# Fitting a nanobody to ATP synthase subunit F

How does a binder cover oily side chains while satisfying the charges and polar groups around them? This site on ATP synthase subunit F from Clostridia poses that problem, with helical isoleucines and leucines lying beside a β-strand and both acidic and basic residues. All structures here come from models, and all effects on binding are computed from them rather than measured.

Target sequence: MKSFLISDNIDTLIGMRLSGVDGVICQTREEVLKTIEEKIKDVSIGVIVVTDIIKNMATTEIMEYKIKLDKTLIVEIPSINSKYEKNYITKYIRDSIGVKF

Starting nanobody: QVQLQESGGGLVQAGGSLRLSCAASAALSSDYIMGWYRQAPGKERAAAAAATYDGSYGAADSVKGRFTISRDNAKNTVYLQMNSLKPEDTAVYYCAAWNIYRSGRDYWGQGTQVTVSS

Numbering runs sequentially along each chain, not by an antibody scheme. Every swap is made in the binder, and each trial is compared with the baseline, the best design so far.

## 1. Tyr101→Asn

Q: Tyr101, in the CDR3 loop, rests against target Ile25 and Gln27. What happens with a small amide there?

A: Predicted affinity falls sharply. The model cannot place this variant reliably, so there are no new contacts to interpret.

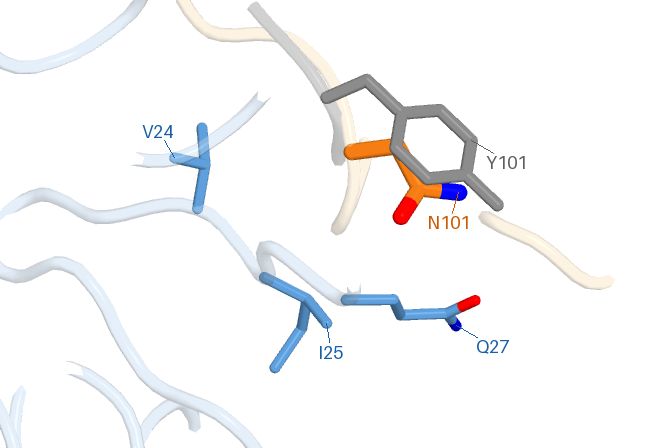
Tyr101→Asn, with the old side chain gray, the new one orange, and target Val24, Ile25 and Gln27 blue. These views use one predicted model apiece and draw its polar contacts as dashes; the description keeps to bonds found in a majority of the models.

## 2. Ile33→Met

Q: Ile33 in CDR1 touches Ile10 and Ile14 on the target helix. How does flexible, unbranched methionine compare?

A: Predicted binding is improved, and Met33 enters the baseline. It touches only Ile14, while binder Ile100 stops packing against target Ile25. These contacts do not explain the gain.

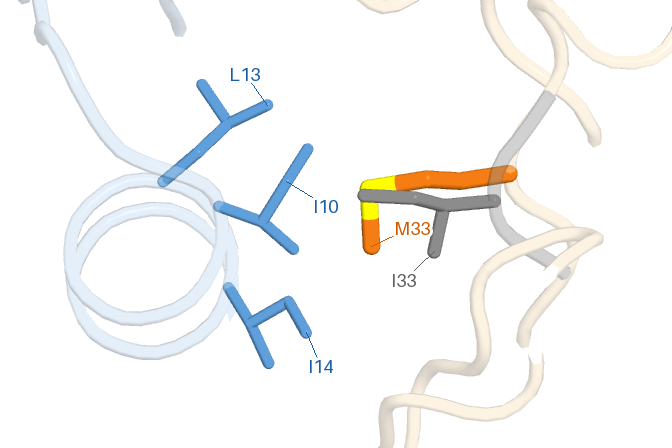
Ile33→Met beside target Ile10, Leu13 and Ile14.

## 3. Tyr101→Asn

Q: With Met33 present, Tyr101 lies against target Ile25. What does asparagine do in this setting?

A: The modelled interaction gets much weaker. Asn101 hydrogen-bonds to the Ile25 backbone, which apparently cannot replace the ring's broad packing surface.

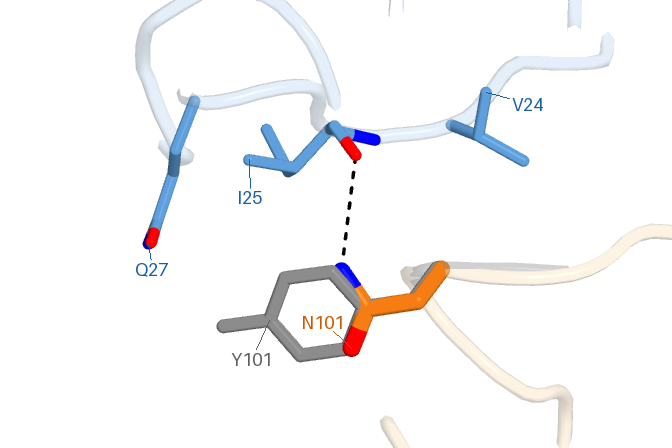
Tyr101→Asn near target Val24, Ile25 and Gln27.

## 4. Met33→Val + Tyr101→Arg

Q: Met33 contacts target Ile14, and Tyr101 contacts target Ile25. What if the first shrinks and the second becomes charged?

A: Predicted binding is reduced. Val33 has no lasting contact, and Arg101 hydrogen-bonds to target Gln27. Binder Ile100 regains Ile25, and binder Asp106 pairs with target Arg17. Losing the ring may outweigh these additions, but either swap could be responsible.

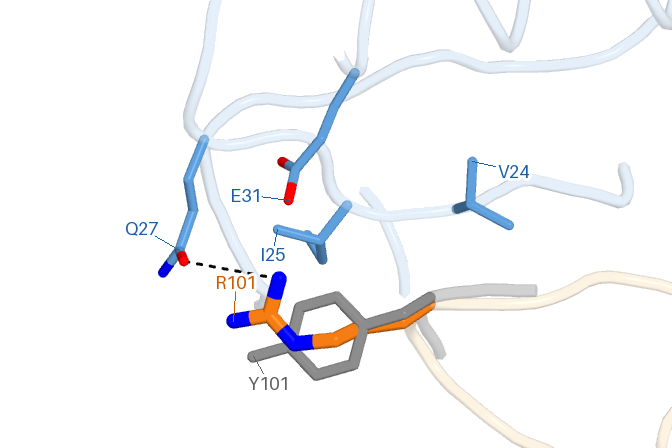
Tyr101→Arg with target Val24, Ile25, Gln27 and Glu31.

## 5. Ile100→Phe

Q: Ile100 in CDR3 touches target Leu13 and shares a backbone hydrogen bond with target Ile25. How does a larger hydrophobic group fare?

A: The swap is predicted to be very harmful. Phe100 keeps the bond and touches target Ile10, Leu13 and Ile25, so contacts alone do not explain the loss. Perhaps a rigid ring fits poorly between helix and strand.

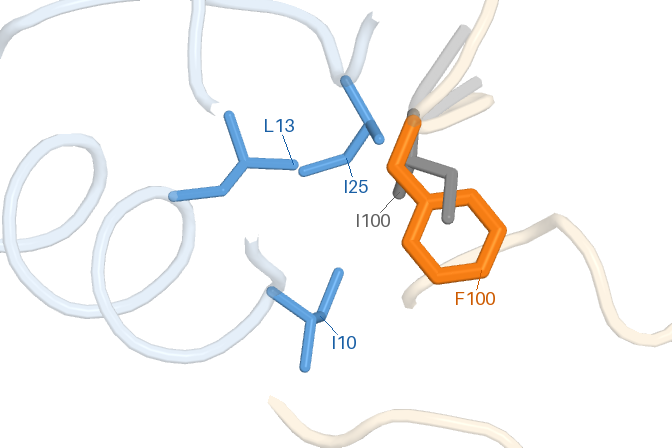
Ile100→Phe among target Ile10, Leu13 and Ile25.

## 6. Thr52→Ser + Ser103→Asp

Q: Thr52 in CDR2 touches target Ile10 and Ile14. Ser103 in CDR3 meets target Phe4 and hydrogen-bonds to target Lys39. What follows from removing a methyl group and adding an acid?

A: Predicted affinity rises, and both swaps carry forward. Asp103 packs against Phe4 and Lys39 and forms a salt bridge with the lysine, while Ser52 keeps only Ile10. Binder Met33, Ser56 and Ile100 gain contacts with target Ile10, Asp11 and Ile25, respectively. The charge pair is a plausible cause, though this trial does not isolate it.

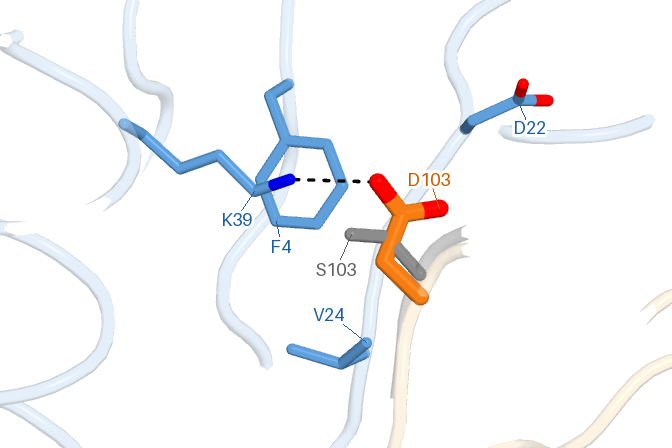
Ser103→Asp with target Phe4, Asp22, Val24 and Lys39.

## 7. Ser52→Gly + Ile100→Glu + Tyr101→Phe

Q: Ser52 touches target Ile10; Ile100 meets target Ile10, Leu13 and Ile25; Tyr101 covers target Ile25 and Gln27. What happens when all three change?

A: Predicted binding is greatly reduced, and no dependable binding arrangement emerges. Placing glutamate's charge among oily residues is a likely cost, but the other swaps may contribute.

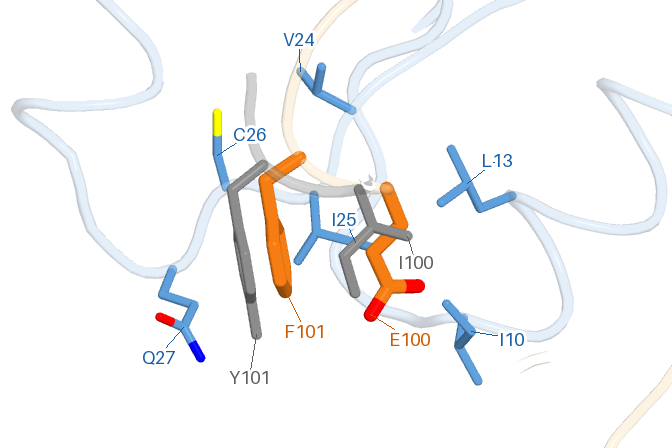
Ile100→Glu + Tyr101→Phe, laid onto the earlier design's pose, with target Ile10, Leu13, Ile25 and Gln27.

## 8. Met33→Val + Tyr53→Phe + Arg105→Tyr

Q: Met33 lies against target Ile10 and Ile14, while Tyr53 in CDR2 and Arg105 in CDR3 have no stable target partner. How does this combination fare?

A: The modelled interaction gets stronger, and all three swaps join the baseline. Val33 touches Ile14, Phe53 stays unengaged, and Tyr105 grazes target Arg17. Binder Trp98 gains target Leu13 and Ile14, and binder Tyr101 hydrogen-bonds to target Gln27, although binder Tyr37 loses its bond to Arg17. The benefit may come from neighbours settling closer, with no single swap identifiable as the cause.

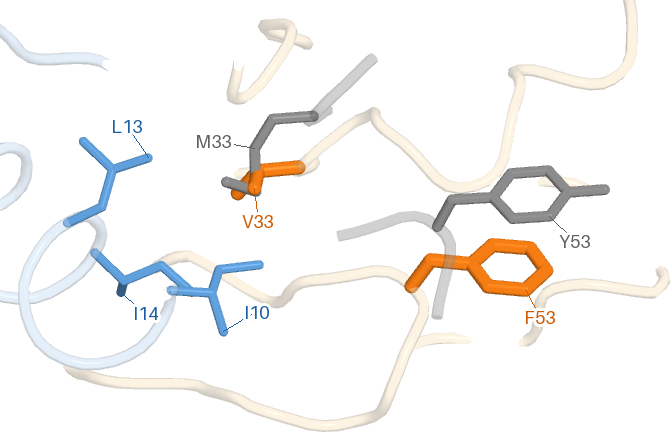
Met33→Val + Tyr53→Phe with target Ile10, Leu13 and Ile14.

## 9. Tyr101→Ser

Q: Tyr101 now covers target Ile25 and Gln27 and hydrogen-bonds to the latter. Can serine, which also carries a hydroxyl, stand in?

A: Predicted affinity falls steeply. Ser101 only brushes target Val24 and Ile25, and binder Arg102 and Gly104 lose backbone hydrogen bonds to target Arg17 and Asp22, respectively. Tyrosine probably supplies both reach and support for the loop.

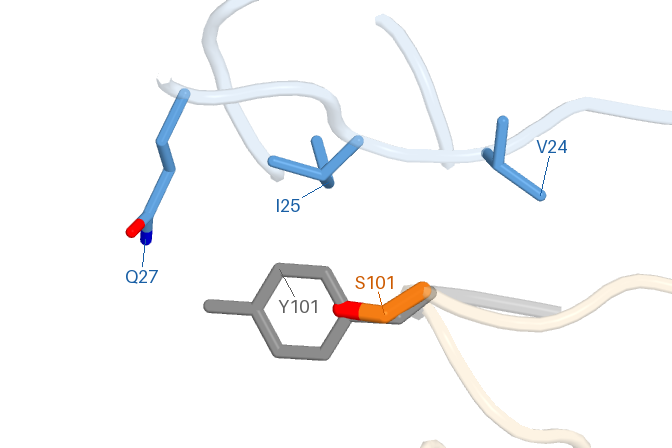
Tyr101→Ser beside target Val24, Ile25 and Gln27.

## 10. Val33→Ile + Tyr101→Ile

Q: Val33 touches target Ile14, and Tyr101 engages target Ile25 and Gln27. What does isoleucine offer at both positions?

A: The pair is predicted to be very harmful. Ile33 adds target Ile10, but Ile101 scarcely reaches target Val24 and Ile25, and binder Trp98 loses target Leu13 and Ile14. Hydrophobicity alone seems insufficient at 101, though Ile33 may share the blame.

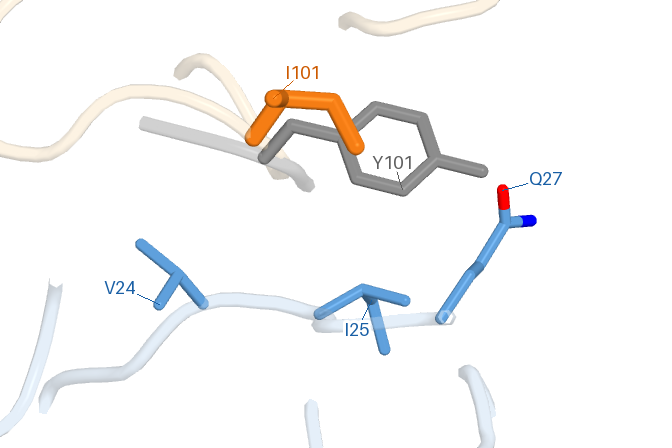
Tyr101→Ile near target Val24, Ile25 and Gln27.

## 11. Ser56→Arg

Q: Ser56 in CDR2 hydrogen-bonds to target Asp11. What if that acid is offered a positive charge?

A: Predicted binding is essentially unchanged, so Ser56 stays. Arg56 forms a salt bridge with Asp11 and leans on target Ile10. The cost of desolvating and ordering a long side chain may cancel the benefit.

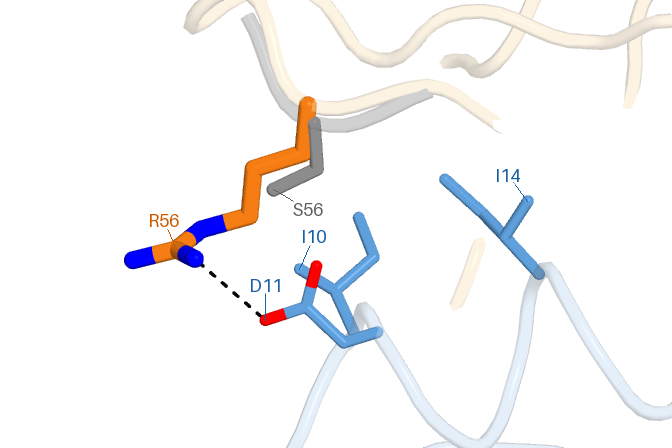
Ser56→Arg with target Ile10, Asp11 and Ile14.

## 12. Tyr105→Phe

Q: Tyr105 makes glancing contact with target Arg17. Does its hydroxyl matter?

A: Removing it is predicted to be harmless, with no clear gain, and the baseline stands. Phe105 has no persistent contact, while binder Ala50 picks up target Leu18. The hydroxyl seems to contribute little.

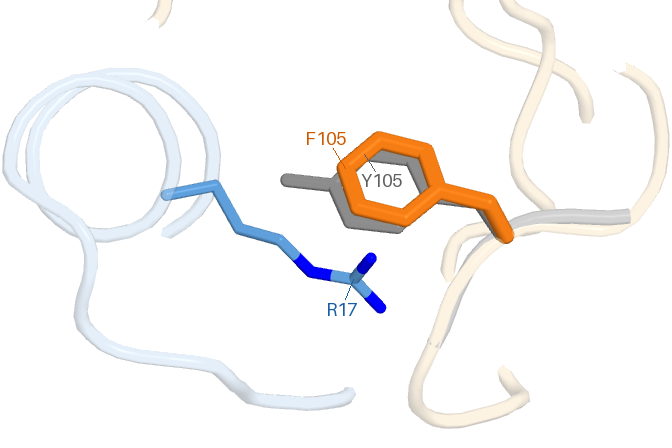
Tyr105→Phe with target Arg17.

## 13. Asp54→Arg + Arg102→Pro

Q: Asp54 in CDR2 brushes target Ile10, and Arg102 in CDR3 makes a backbone hydrogen bond to target Arg17. What do a charge reversal and a proline bring?

A: The modelled interaction gets weaker. Arg54 finds no steady partner, and Pro102 rests on target Val24 without the Arg17 bond. Despite new polar contacts elsewhere, packing is lost at target Phe4, Ile10 and Ile14. Proline may reshape the loop, but its effect is not isolated.

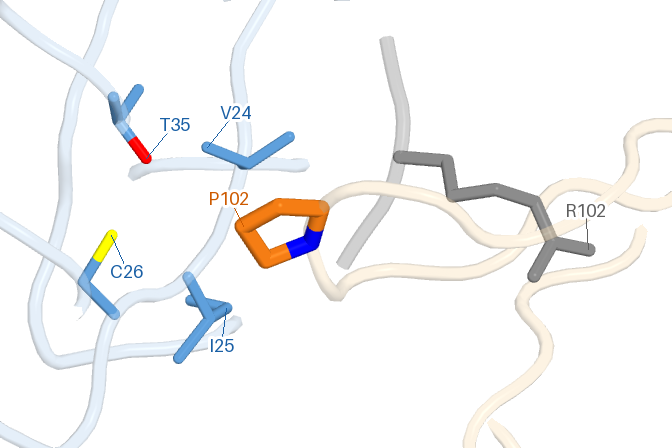
Arg102→Pro near target Val24, Ile25, Cys26 and Thr35.

## 14. Gly104→Trp

Q: The backbone of Gly104 in CDR3 hydrogen-bonds to target Arg17 and Asp22. What does a large side chain do here?

A: Predicted affinity falls. Trp104 holds no stable contact, and binder Ser52 and Trp98 lose target Ile10 and Ile14, respectively. Glycine's small size or flexibility probably lets the backbone reach its partners.

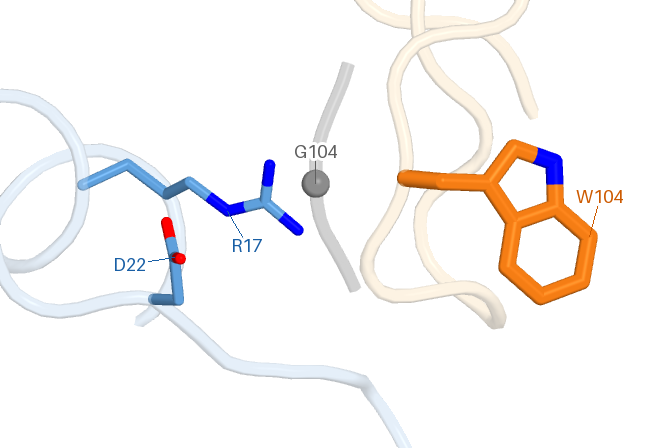
Gly104→Trp with target Arg17 and Asp22.

## 15. Ser56→Ile + Trp98→Tyr

Q: Ser56 bonds to target Asp11, while Trp98 in CDR3 spans target Leu13, Ile14 and Arg17. How do an oilier residue and a smaller ring combine?

A: Predicted binding is about unchanged, and neither swap is kept. Ile56 touches target Ile10, Asp11 and Ile14, whereas Tyr98 misses Ile14 and binder Ser52 loses Ile10. Gains and losses in packing may balance.

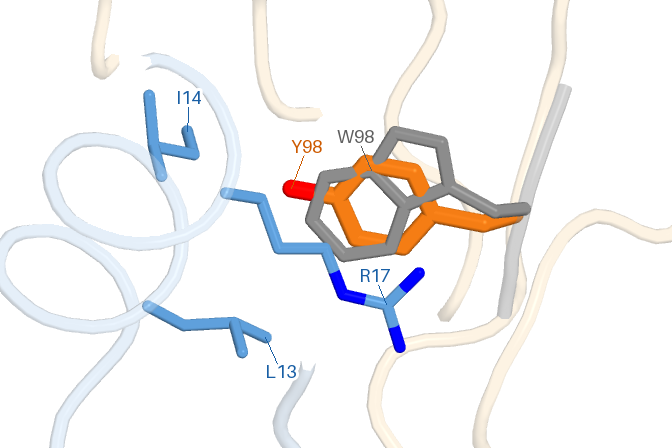
Trp98→Tyr beside target Leu13, Ile14 and Arg17.

## 16. Val33→Tyr + Ala50→Pro + Asp103→Gln

Q: Val33 touches target Ile14, and Ala50 in CDR2 grazes target Ile14 and Leu18. Asp103 meets target Phe4 and pairs with Lys39, close to the target's similarly charged Asp22. What comes of replacing all three?

A: The modelled interaction gets far weaker, and the nanobody shifts position. Tyr33 keeps Ile14, Pro50 skims Leu18, and Gln103 keeps Phe4 but only hydrogen-bonds to Lys39. Binder Ser52 and Ser56 lose their partners. Crowding near the helix and the missing salt bridge could both contribute.

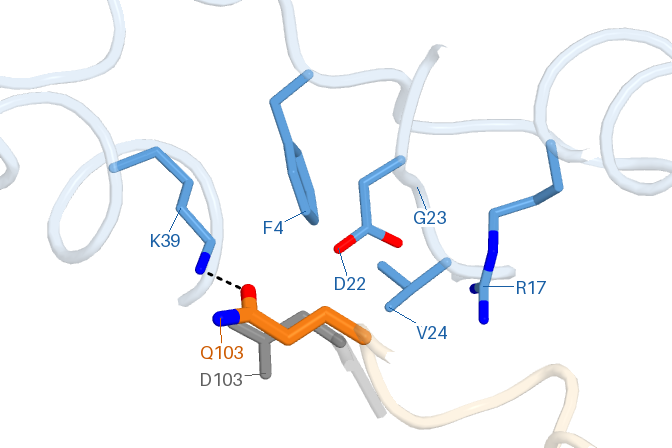
Asp103→Gln with target Phe4, Arg17, Asp22 and Lys39.

## 17. Tyr101→Arg + Arg102→Val

Q: Tyr101 engages target Ile25 and Gln27, and the Arg102 backbone bonds to target Arg17. What if arginine moves one place earlier and valine follows it?

A: Predicted binding is reduced. Arg101 packs and hydrogen-bonds with Gln27 and forms a salt bridge with target Glu31, while Val102 just reaches target Val24. Losing Ile25 packing and the backbone bonds of binder positions 102 and 104 probably costs more than the bridge returns.

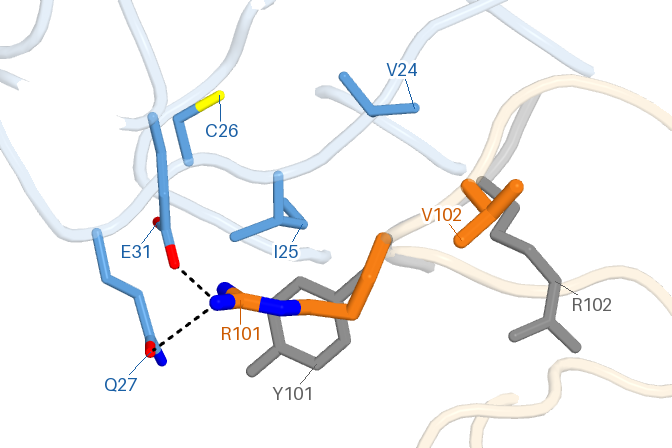
Tyr101→Arg + Arg102→Val with target Val24, Ile25, Gln27 and Glu31.

## 18. Asp103→Asn

Q: Asp103 touches target Phe4 and sits near both the target's attractive Lys39 and its repulsive Asp22. What does a neutral residue of similar shape do?

A: This swap is predicted to be harmful. Asn103 keeps Phe4 but loses the salt bridge, and binder Gly104 loses its bond to Asp22. The attraction to Lys39 appears to outweigh the nearby repulsion.

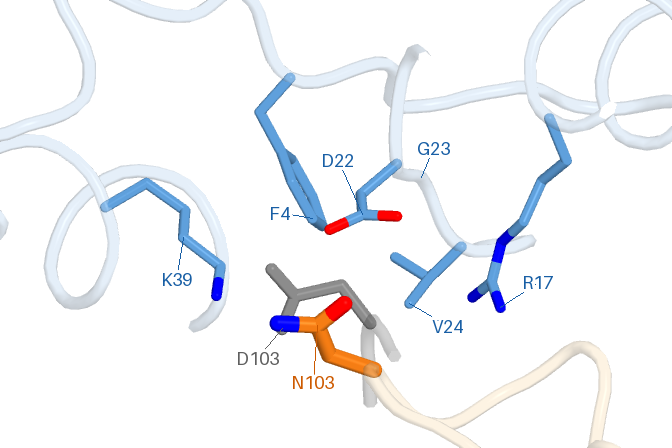
Asp103→Asn with target Phe4, Arg17, Asp22 and Lys39.

## What this target wants

The best design comes from trial 8, with predicted binding greatly improved over the start and a confidently modelled interface. It carries Ile33→Val + Thr52→Ser + Tyr53→Phe + Ser103→Asp + Arg105→Tyr.

Final nanobody: QVQLQESGGGLVQAGGSLRLSCAASAALSSDYVMGWYRQAPGKERAAAAAASFDGSYGAADSVKGRFTISRDNAKNTVYLQMNSLKPEDTAVYYCAAWNIYRDGYDYWGQGTQVTVSS

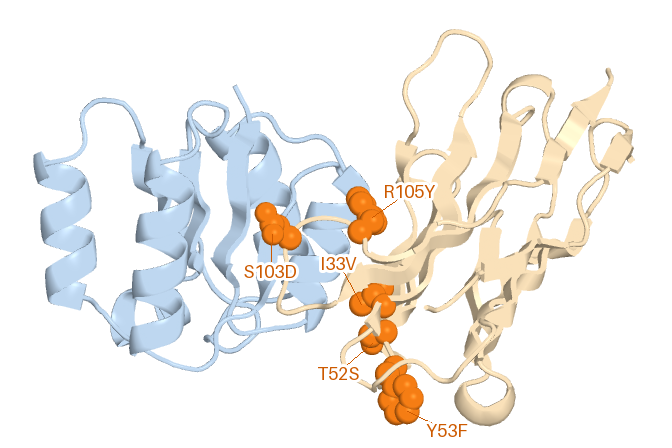
The final complex, with the target pale blue, the binder pale orange, and side chains that differ from the start as orange spheres.

The predictions favor an interface carried by the binder's CDR3. Aliphatic Ile100 sits between helix and strand and bonds to the backbone of target Ile25. Tyr101 offers a ring and a hydrogen bond to target Ile25 and Gln27, respectively, and acidic Asp103 pairs with target Lys39. Arg102 and Gly104 present backbone groups to target Arg17, with the glycine also reaching target Asp22.

Around this core, the favored design covers the target helix with aromatic Trp98 and compact Val33 and Ser52. In the framework, Ala47 touches target Leu18 and Asp61 pairs with target Arg94, though neither is tested. Binder positions 56 and 105 appear more tolerant.

The predictions argue against replacing Tyr101, putting a ring or probably a charge at 100, neutralizing 103, or adding bulk at 104. They favor preserving the fit of this loop over simply adding contacts.